Researcher: The nanobody covers a mixed patch of the sulfur reduction protein DsrE from Sulfobacillus, where helix, strand and loop meet and charged side chains sit close to greasy ones. Here are the two chains.

Target, possibly one domain of the protein: MAKLLVLIVSGPNDPAKVKAGLGFSIVSQQSEQVDDVKICFFADGVEVLAPGAIQPFESLIHKVQELGIFTMACQLHAEQKHLDDVIRKEQPTIDLHYVGEDLVKALTEGYQFVSF

Starting nanobody: EVQLVESGGGLVEAGGSLRLSCVASGLTSDNYVMAWFRQVPGQEREFVSHILWEYGSAYYADSVKGRFTISRDNAKNAMYLQMNELKPDDTAVYYCAAAEKKKRPVTEPEAYAFWGQGTQVTVSS

The predicted pose of the binder on its target:
Amino acid sequence: MAKLLVLIVSGPNDPAKVKAGLGFSIVSQQSEQVDDVKICFFADGVEVLAPGAIQPFESLIHKVQELGIFTMACQLHAEQKHLDDVIRKEQPTIDLHYVGEDLVKALTEGYQFVSF
Amino acid sequence: EVQLVESGGGLVEAGGSLRLSCVASGLTSDNYVMAWFRQVPGQEREFVSHILWEYGSAYYADSVKGRFTISRDNAKNAMYLQMNELKPDDTAVYYCAAAEKKKRPVTEPEAYAFWGQGTQVTVSS
Repeated sequence: MAKLLVLIVSGPNDPAKVKAGLGFSIVSQQSEQVDDVKICFFADGVEVLAPGAIQPFESLIHKVQELGIFTMACQLHAEQKHLDDVIRKEQPTIDLHYVGEDLVKALTEGYQFVSF
Repeated sequence: EVQLVESGGGLVEAGGSLRLSCVASGLTSDNYVMAWFRQVPGQEREFVSHILWEYGSAYYADSVKGRFTISRDNAKNAMYLQMNELKPDDTAVYYCAAAEKKKRPVTEPEAYAFWGQGTQVTVSS
């Protein structure tokens, strides 16, 4: 059965793609054909998690958390955008770290990657 | 088969603290979700907190955010609930629960296949 890693690379200025990525993660986690789903906010996607930008996505993020979907965000991209401190403070349920090795590990463990 | 044993319950004054423990045996994979629920007689089990076993990521009910902390110890196959600033409304039987697959919201008791026997927490005013 499939294992899925959903990269959210679009920022809050493209809400349709961000919502599609979160919604697909939810549908996939609920499918009998999918063993596991992980979410990674990557590149511009880390901006979604900032105060003032997150509000349109809060209901979907709440559902993701209710389903227990592991959600991480790239610390490097957050640092480059000066968002790392505020995301760590305001979004403690999202694992903010340097994700490069985790993404490589997921690839070697047979996770299929899709980006939005 | 997964077996869960809770401990650490007791009587405590309002404003006090308790630490609950749940020791698990028979975990066969890293993709378990473990959770604490609580129940007052005559009411449904209420979600308190869960932790994703593989990563240690935690989630909390609004009623306990900022006061309760869930954690785990991989070496001991144990999950903990640190309960601070306890209120009389926190009085309940606390249950440890585990689920291997996350097909339902993990804030619902129906998502969990394995349950402990419960440990009583009583907060006096």

Modeller: On the target, D36 and K38 supply charge, L67 and F70 supply grease, and G68 lies between them. The binder reaches them mainly through CDR2 and CDR3, and I number its residues straight along the chain, not by an antibody scheme. Structures and outcomes alike are computed: I report predicted shifts in binding, and none has been measured.

Researcher: Start in CDR2, with Y59->F. Y59 hydrogen-bonds to the target's H62 and packs against Q65. For this variant, which way does binding move?

Modeller: No directional change is predicted, so the working design stays as it is. F59 still packs on H62 and Q65 but has no hydroxyl to hydrogen-bond with. That bond probably contributes little.

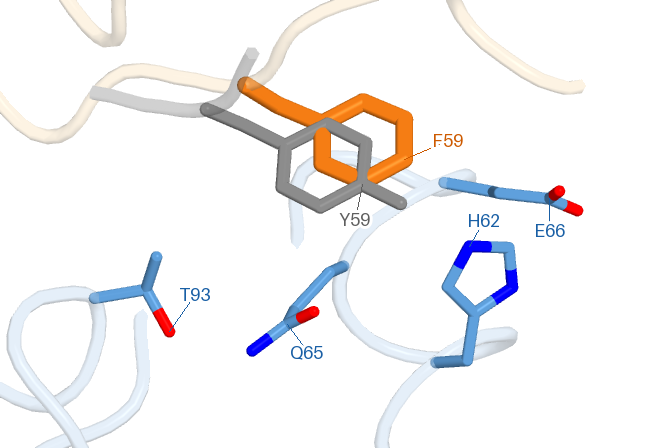
Y59->F in close-up, with the old side chain gray, the new one orange and target residues, including H62 and Q65, blue. Here and below, any dashes link polar atoms that lie close in one sampled model; a bond that most other predictions lack is treated as absent in the text.

Researcher: Next, a double variant: Y55->S in CDR2 with R104->Y in CDR3. Y55 hydrogen-bonds to K38 and packs on F70, while R104 only grazes L67. Does the pair leave binding intact?

Modeller: No, it is predicted to impair binding, and the working design is unchanged. The model finds no reliable placement for either new side chain. Serine is too small to replace the tyrosine ring, which may explain part of the loss, but the two replacements can't be separated.

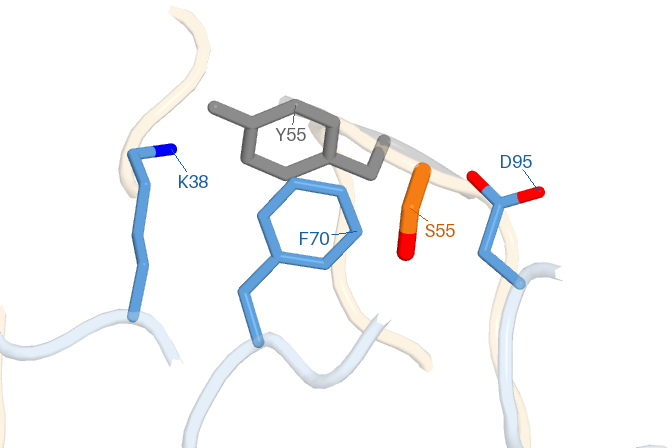
Y55->S in close-up, near the target's K38 and F70.

Researcher: Take Y55 alone, then, as Y55->W. It starts from the same contacts with K38 and F70. Does the variant outperform the working design?

Modeller: No, it is expected to underperform, and Y55 stays. W55 has no trustworthy pose, so there are no new contacts to read. Tryptophan keeps an aromatic ring but is bulkier and lacks the hydroxyl, so size, the lost polar group or both may be at fault.

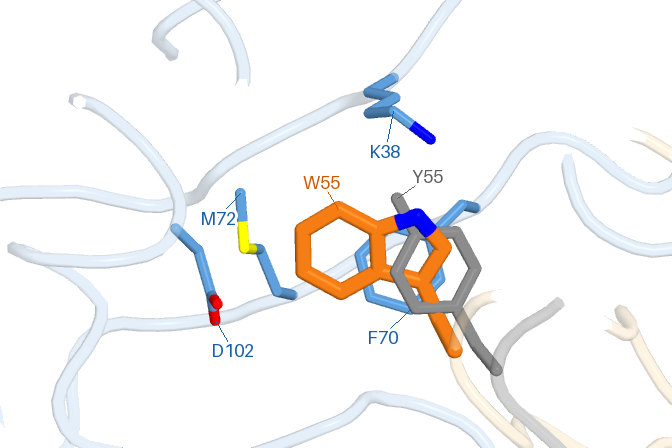
Y55->W in close-up, with K38 and F70 among the target residues drawn.

Researcher: A58->L, also in CDR2. A58 comes near T93 without making much of it. For this variant, indicate the direction of any change.

Modeller: Downward: binding is predicted to deteriorate, and A58 is kept. The position of L58 is too uncertain to interpret. The contacts offer no explanation, though the extra bulk may be hard to accommodate.

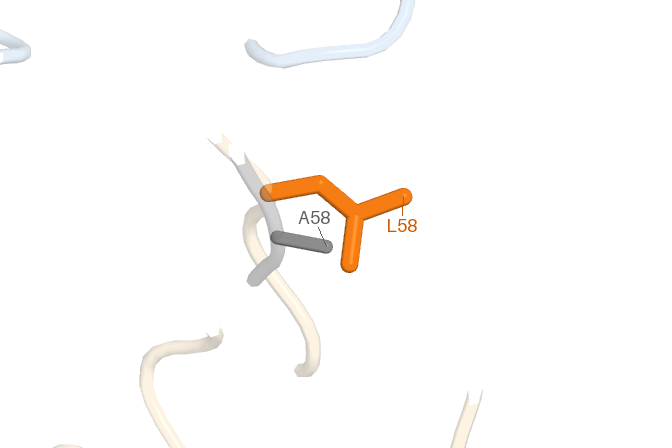
A58->L in close-up, with no target residue close enough to be drawn.

Researcher: Now N31->S in CDR1 together with R104->W in CDR3. N31 lies loosely beside D35, and R104 brushes L67. Does this leave binding intact?

Modeller: No, the prediction is that it impairs binding, so neither replacement is carried forward. Neither S31 nor W104 is placed dependably. The contacts don't show which one does the harm, or why.

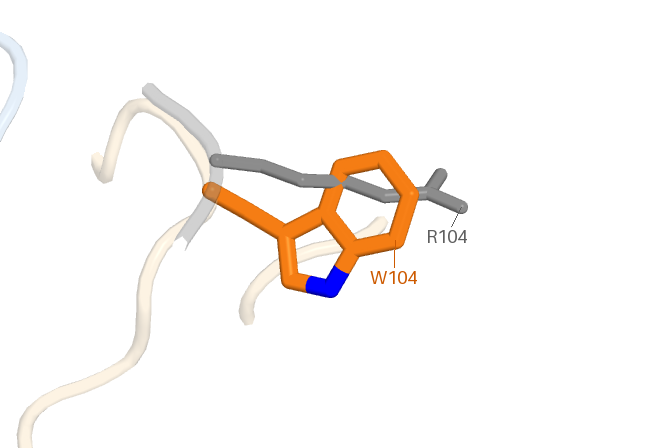
R104->W in close-up, with no target residue near enough to be drawn.

Researcher: K102->S in CDR3 looks drastic. The K102 side chain forms a salt bridge with D36, hydrogen-bonds to the backbone of G68 and packs on that glycine, while its own backbone hydrogen-bonds to Q29. Does the variant outperform the working design?

Modeller: No, the two are predicted to perform alike, and K102 stays. S102 keeps only a loose contact with Q29, but the neighbouring K101 now forms a salt bridge with D36. That substitute charge may be what compensates.

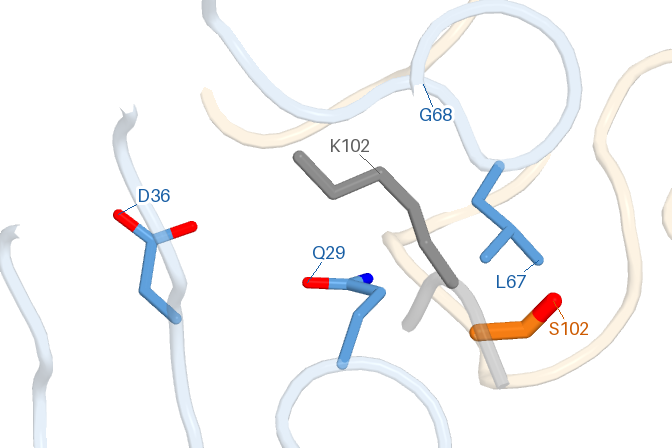
K102->S in close-up, with Q29, D36, L67 and G68 of the target.

Researcher: Then the lysines on either side: K101->V with K103->F. K101 has no steady contact with the target, whereas the K103 side chain hydrogen-bonds to the backbone of S31 and V34. Which way does binding go?

Modeller: Downward, by prediction, and both lysines remain. Neither new residue has a dependable pose. Valine and phenylalanine can't make a lysine's side-chain hydrogen bonds, so losing K103's is a plausible cause, but the pairing leaves the blame unassigned.

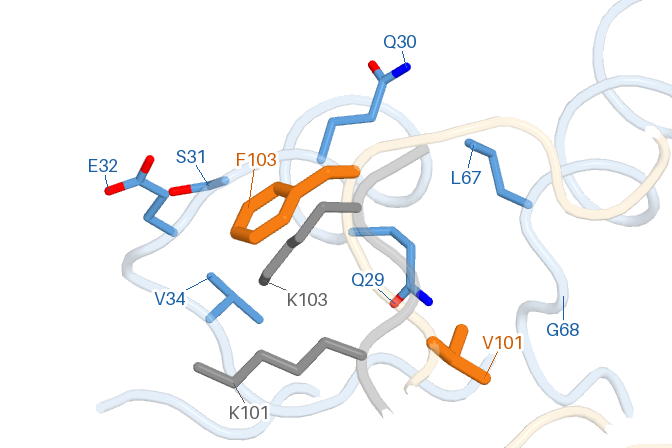
K101->V and K103->F in close-up, with S31, V34 and nearby target residues.

Researcher: Another CDR3 pair: K102->R and V106->L. K102 has the contacts with Q29, D36 and G68 already described. V106 pairs backbone to backbone with E66 and packs on L67. Is binding left intact?

Modeller: Yes, and it is predicted to improve, so this variant becomes the working design. R102 keeps the salt bridge with D36 and both side-chain contacts with G68, though the backbone bond to Q29 is no longer seen. L106 keeps the E66 pairing and the packing on L67. Both replacements preserve the character of the old side chain, and leucine's extra grease may help against L67. The contacts alone don't explain the gain or divide the credit.

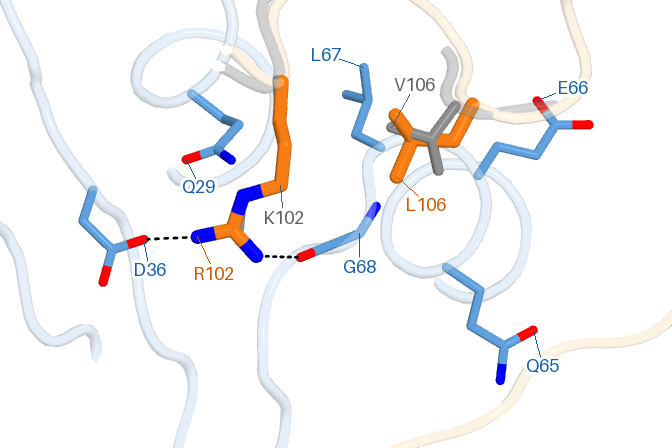
K102->R and V106->L in close-up, with D36, E66, L67 and G68 of the target.

Researcher: The same two positions again, as R102->G with L106->K. That puts R102's bridge to D36 and its hold on G68 at stake, along with L106's packing on L67. Does this variant outperform the new working design?

Modeller: No, it is predicted to underperform, and R102 and L106 stay. G102 only skims Q29 and L67. K106 keeps its backbone pairing with E66 but no longer packs on L67. Y55 also stops packing on K38. There are small gains: H50 hydrogen-bonds to the backbone of Q65, and Y59 and T107 pack on E66. Losing a charge at one position and grease at the other probably outweighs them, though the shares are unknown.

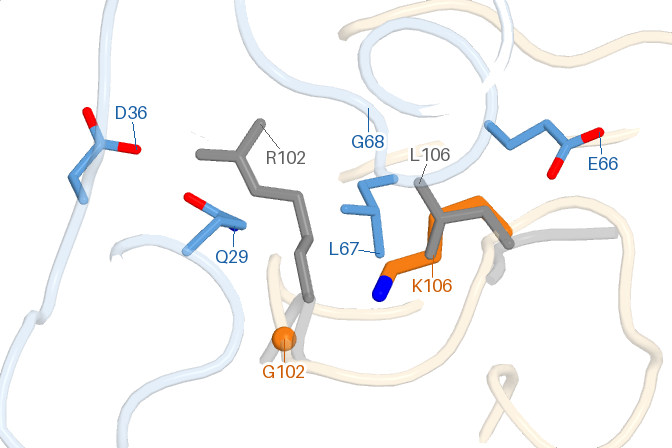
R102->G and L106->K in close-up, with D36, E66, L67 and G68 of the target.

Researcher: P105->R, still in CDR3. P105 sits loosely by E66 and L67. For this variant, what is the direction?

Modeller: Downward: weaker binding is predicted, and P105 is retained. R105 can't be placed with any certainty. A positive charge near E66 might sound attractive, but here it brings no predicted benefit, and the contacts don't say why.

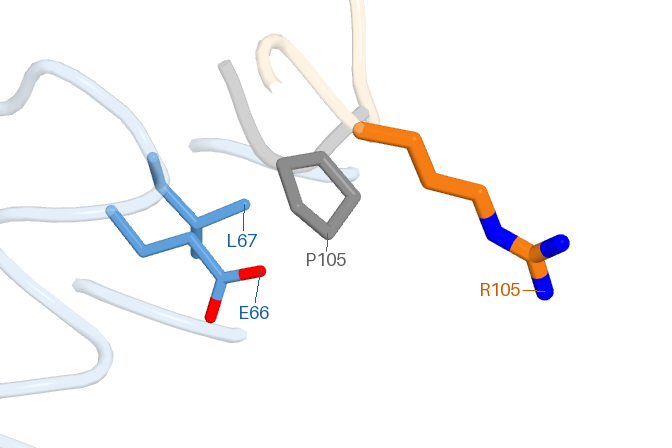
P105->R in close-up, near E66 and L67 of the target.

Researcher: Back to CDR2 for Y59->G, which removes the side chain entirely. In the current working design Y59 is only loosely near H62, Q65 and T93. Does binding stay intact?

Modeller: Yes, it is predicted to be essentially untouched, and the working design keeps Y59. G59 has no lasting contact with the target. The tyrosine was probably adding little here.

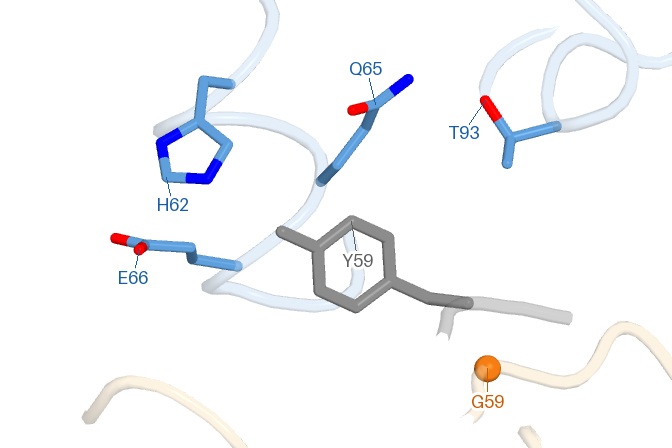
Y59->G in close-up, with H62, Q65 and T93 among the target residues.

Researcher: R102->H by itself, then. R102 has its salt bridge to D36 and its contacts with G68. Does the variant outperform the working design?

Modeller: No, they are expected to perform alike, and R102 stays. H102 gives up those contacts and hydrogen-bonds to Q29 instead. P105 now packs on L67, while Y55 loses its packing on K38. The new contacts may offset the lost ones.

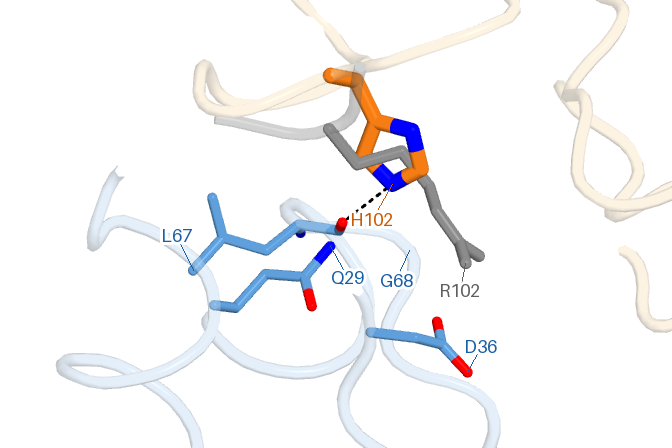
R102->H in close-up, with Q29, D36, L67 and G68 of the target.

Researcher: Y59->W goes the other way in size, from the same loose position near H62, Q65 and T93. Any change in direction?

Modeller: None is predicted, so Y59 remains. W59 packs on Q65 and T93, yet the added contact brings no expected gain. This spot seems to be at the margin of the interface.

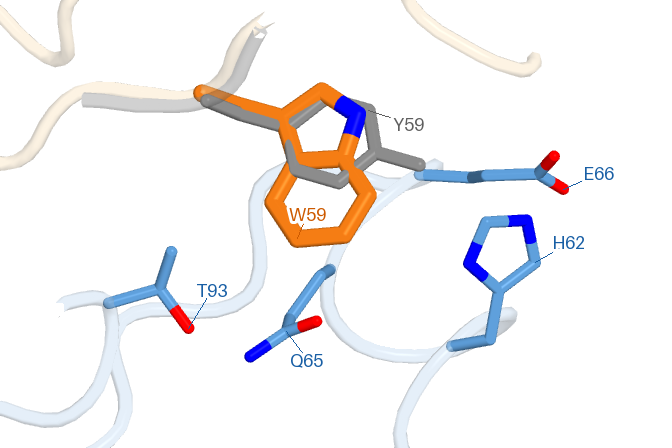
Y59->W in close-up, with H62, Q65 and T93 among the target residues.

Researcher: In CDR1, N31->Y. N31 lies near D35 and D36 without gripping either. Does the replacement leave binding intact?

Modeller: Yes, and it is predicted to improve it by a large margin, so Y31 joins the working design. Y31 packs on both D35 and D36, and Y55 moves its hydrogen bond from K38 to D36. The larger aromatic side chain probably covers surface that asparagine couldn't.

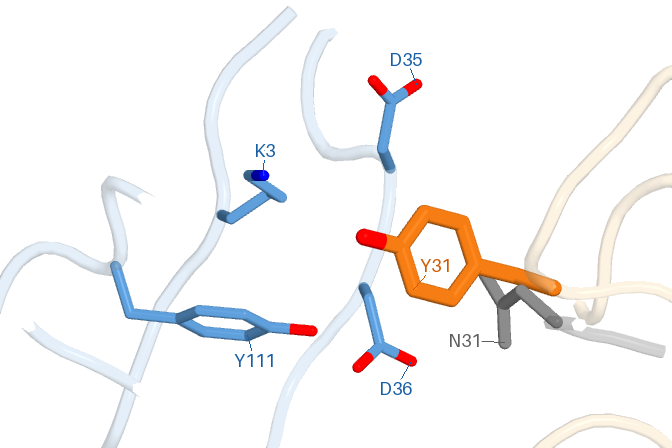
N31->Y in close-up, with D35 and D36 among the target residues.

Researcher: And a CDR2 pair, H50->F with Y59->L. H50 makes only slight contact with Q65, and Y59 packs on that same residue. Does this variant outperform the working design?

Modeller: Yes, it is predicted to outperform it by a wide margin, and it becomes the working design. F50 packs on G68, and L59 keeps the packing on Q65. Greasy F50 probably suits the surface around G68 better than histidine. Position 59 tolerated every earlier replacement, which hints that F50 matters more, but the pair was never split.

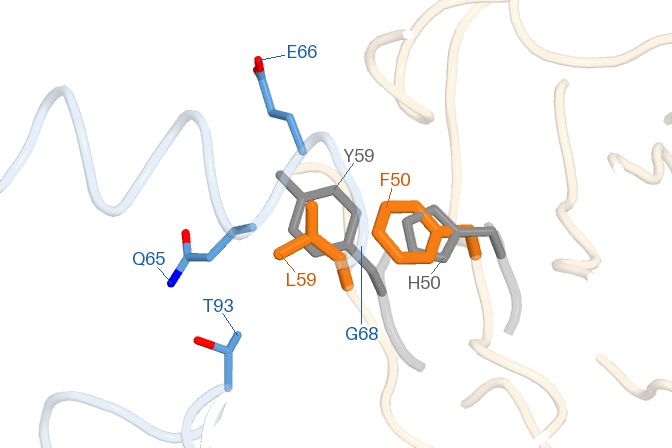
H50->F and Y59->L in close-up, with Q65 and G68 among the target residues.

Researcher: So which design comes out on top overall?

Modeller: This one, with K102->R, V106->L, N31->Y, H50->F and Y59->L together. It is predicted to bind far better than the start, and its modelled interface is confident.

Best design: EVQLVESGGGLVEAGGSLRLSCVASGLTSDYYVMAWFRQVPGQEREFVSFILWEYGSALYADSVKGRFTISRDNAKNAMYLQMNELKPDDTAVYYCAAAEKRKRPLTEPEAYAFWGQGTQVTVSS

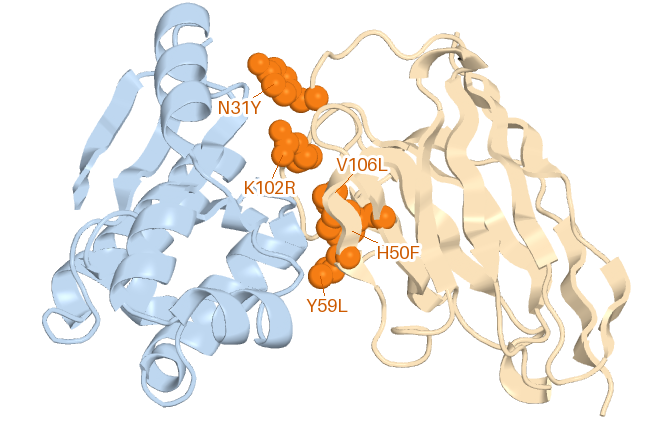
The whole final complex, target pale blue and binder pale orange, with the side chains that differ from the start as orange spheres.

Researcher: What does this target want from a binder?

Modeller: The predictions favor an aromatic at 31, where Y packs on D35 and D36. They also favor keeping Y55, which packs on K38 and F70 and hydrogen-bonds to D36; W alone is predicted to weaken binding. Grease suits the middle: L52 and F50 both pack on G68, though L52 was never varied and F50 arrived with L59. Position 59 is forgiving, since F, G and W all leave predicted binding unchanged.

In CDR3, L106 fits against L67, and K there fares badly, though only in company with G102. R102 bridges D36, yet S and H in that position rank level with the lysine and arginine they replace, so positive charge looks useful rather than essential. Keep K101 and K103: in the final model K101 bridges E32, and K103's side chain hydrogen-bonds to the backbone of Q29, S31 and V34. Swapping both for greasy residues is predicted to hurt.

Avoid bulk at A58 and arginine at P105. Be wary of aromatics at R104 too, although they were only tried alongside other replacements.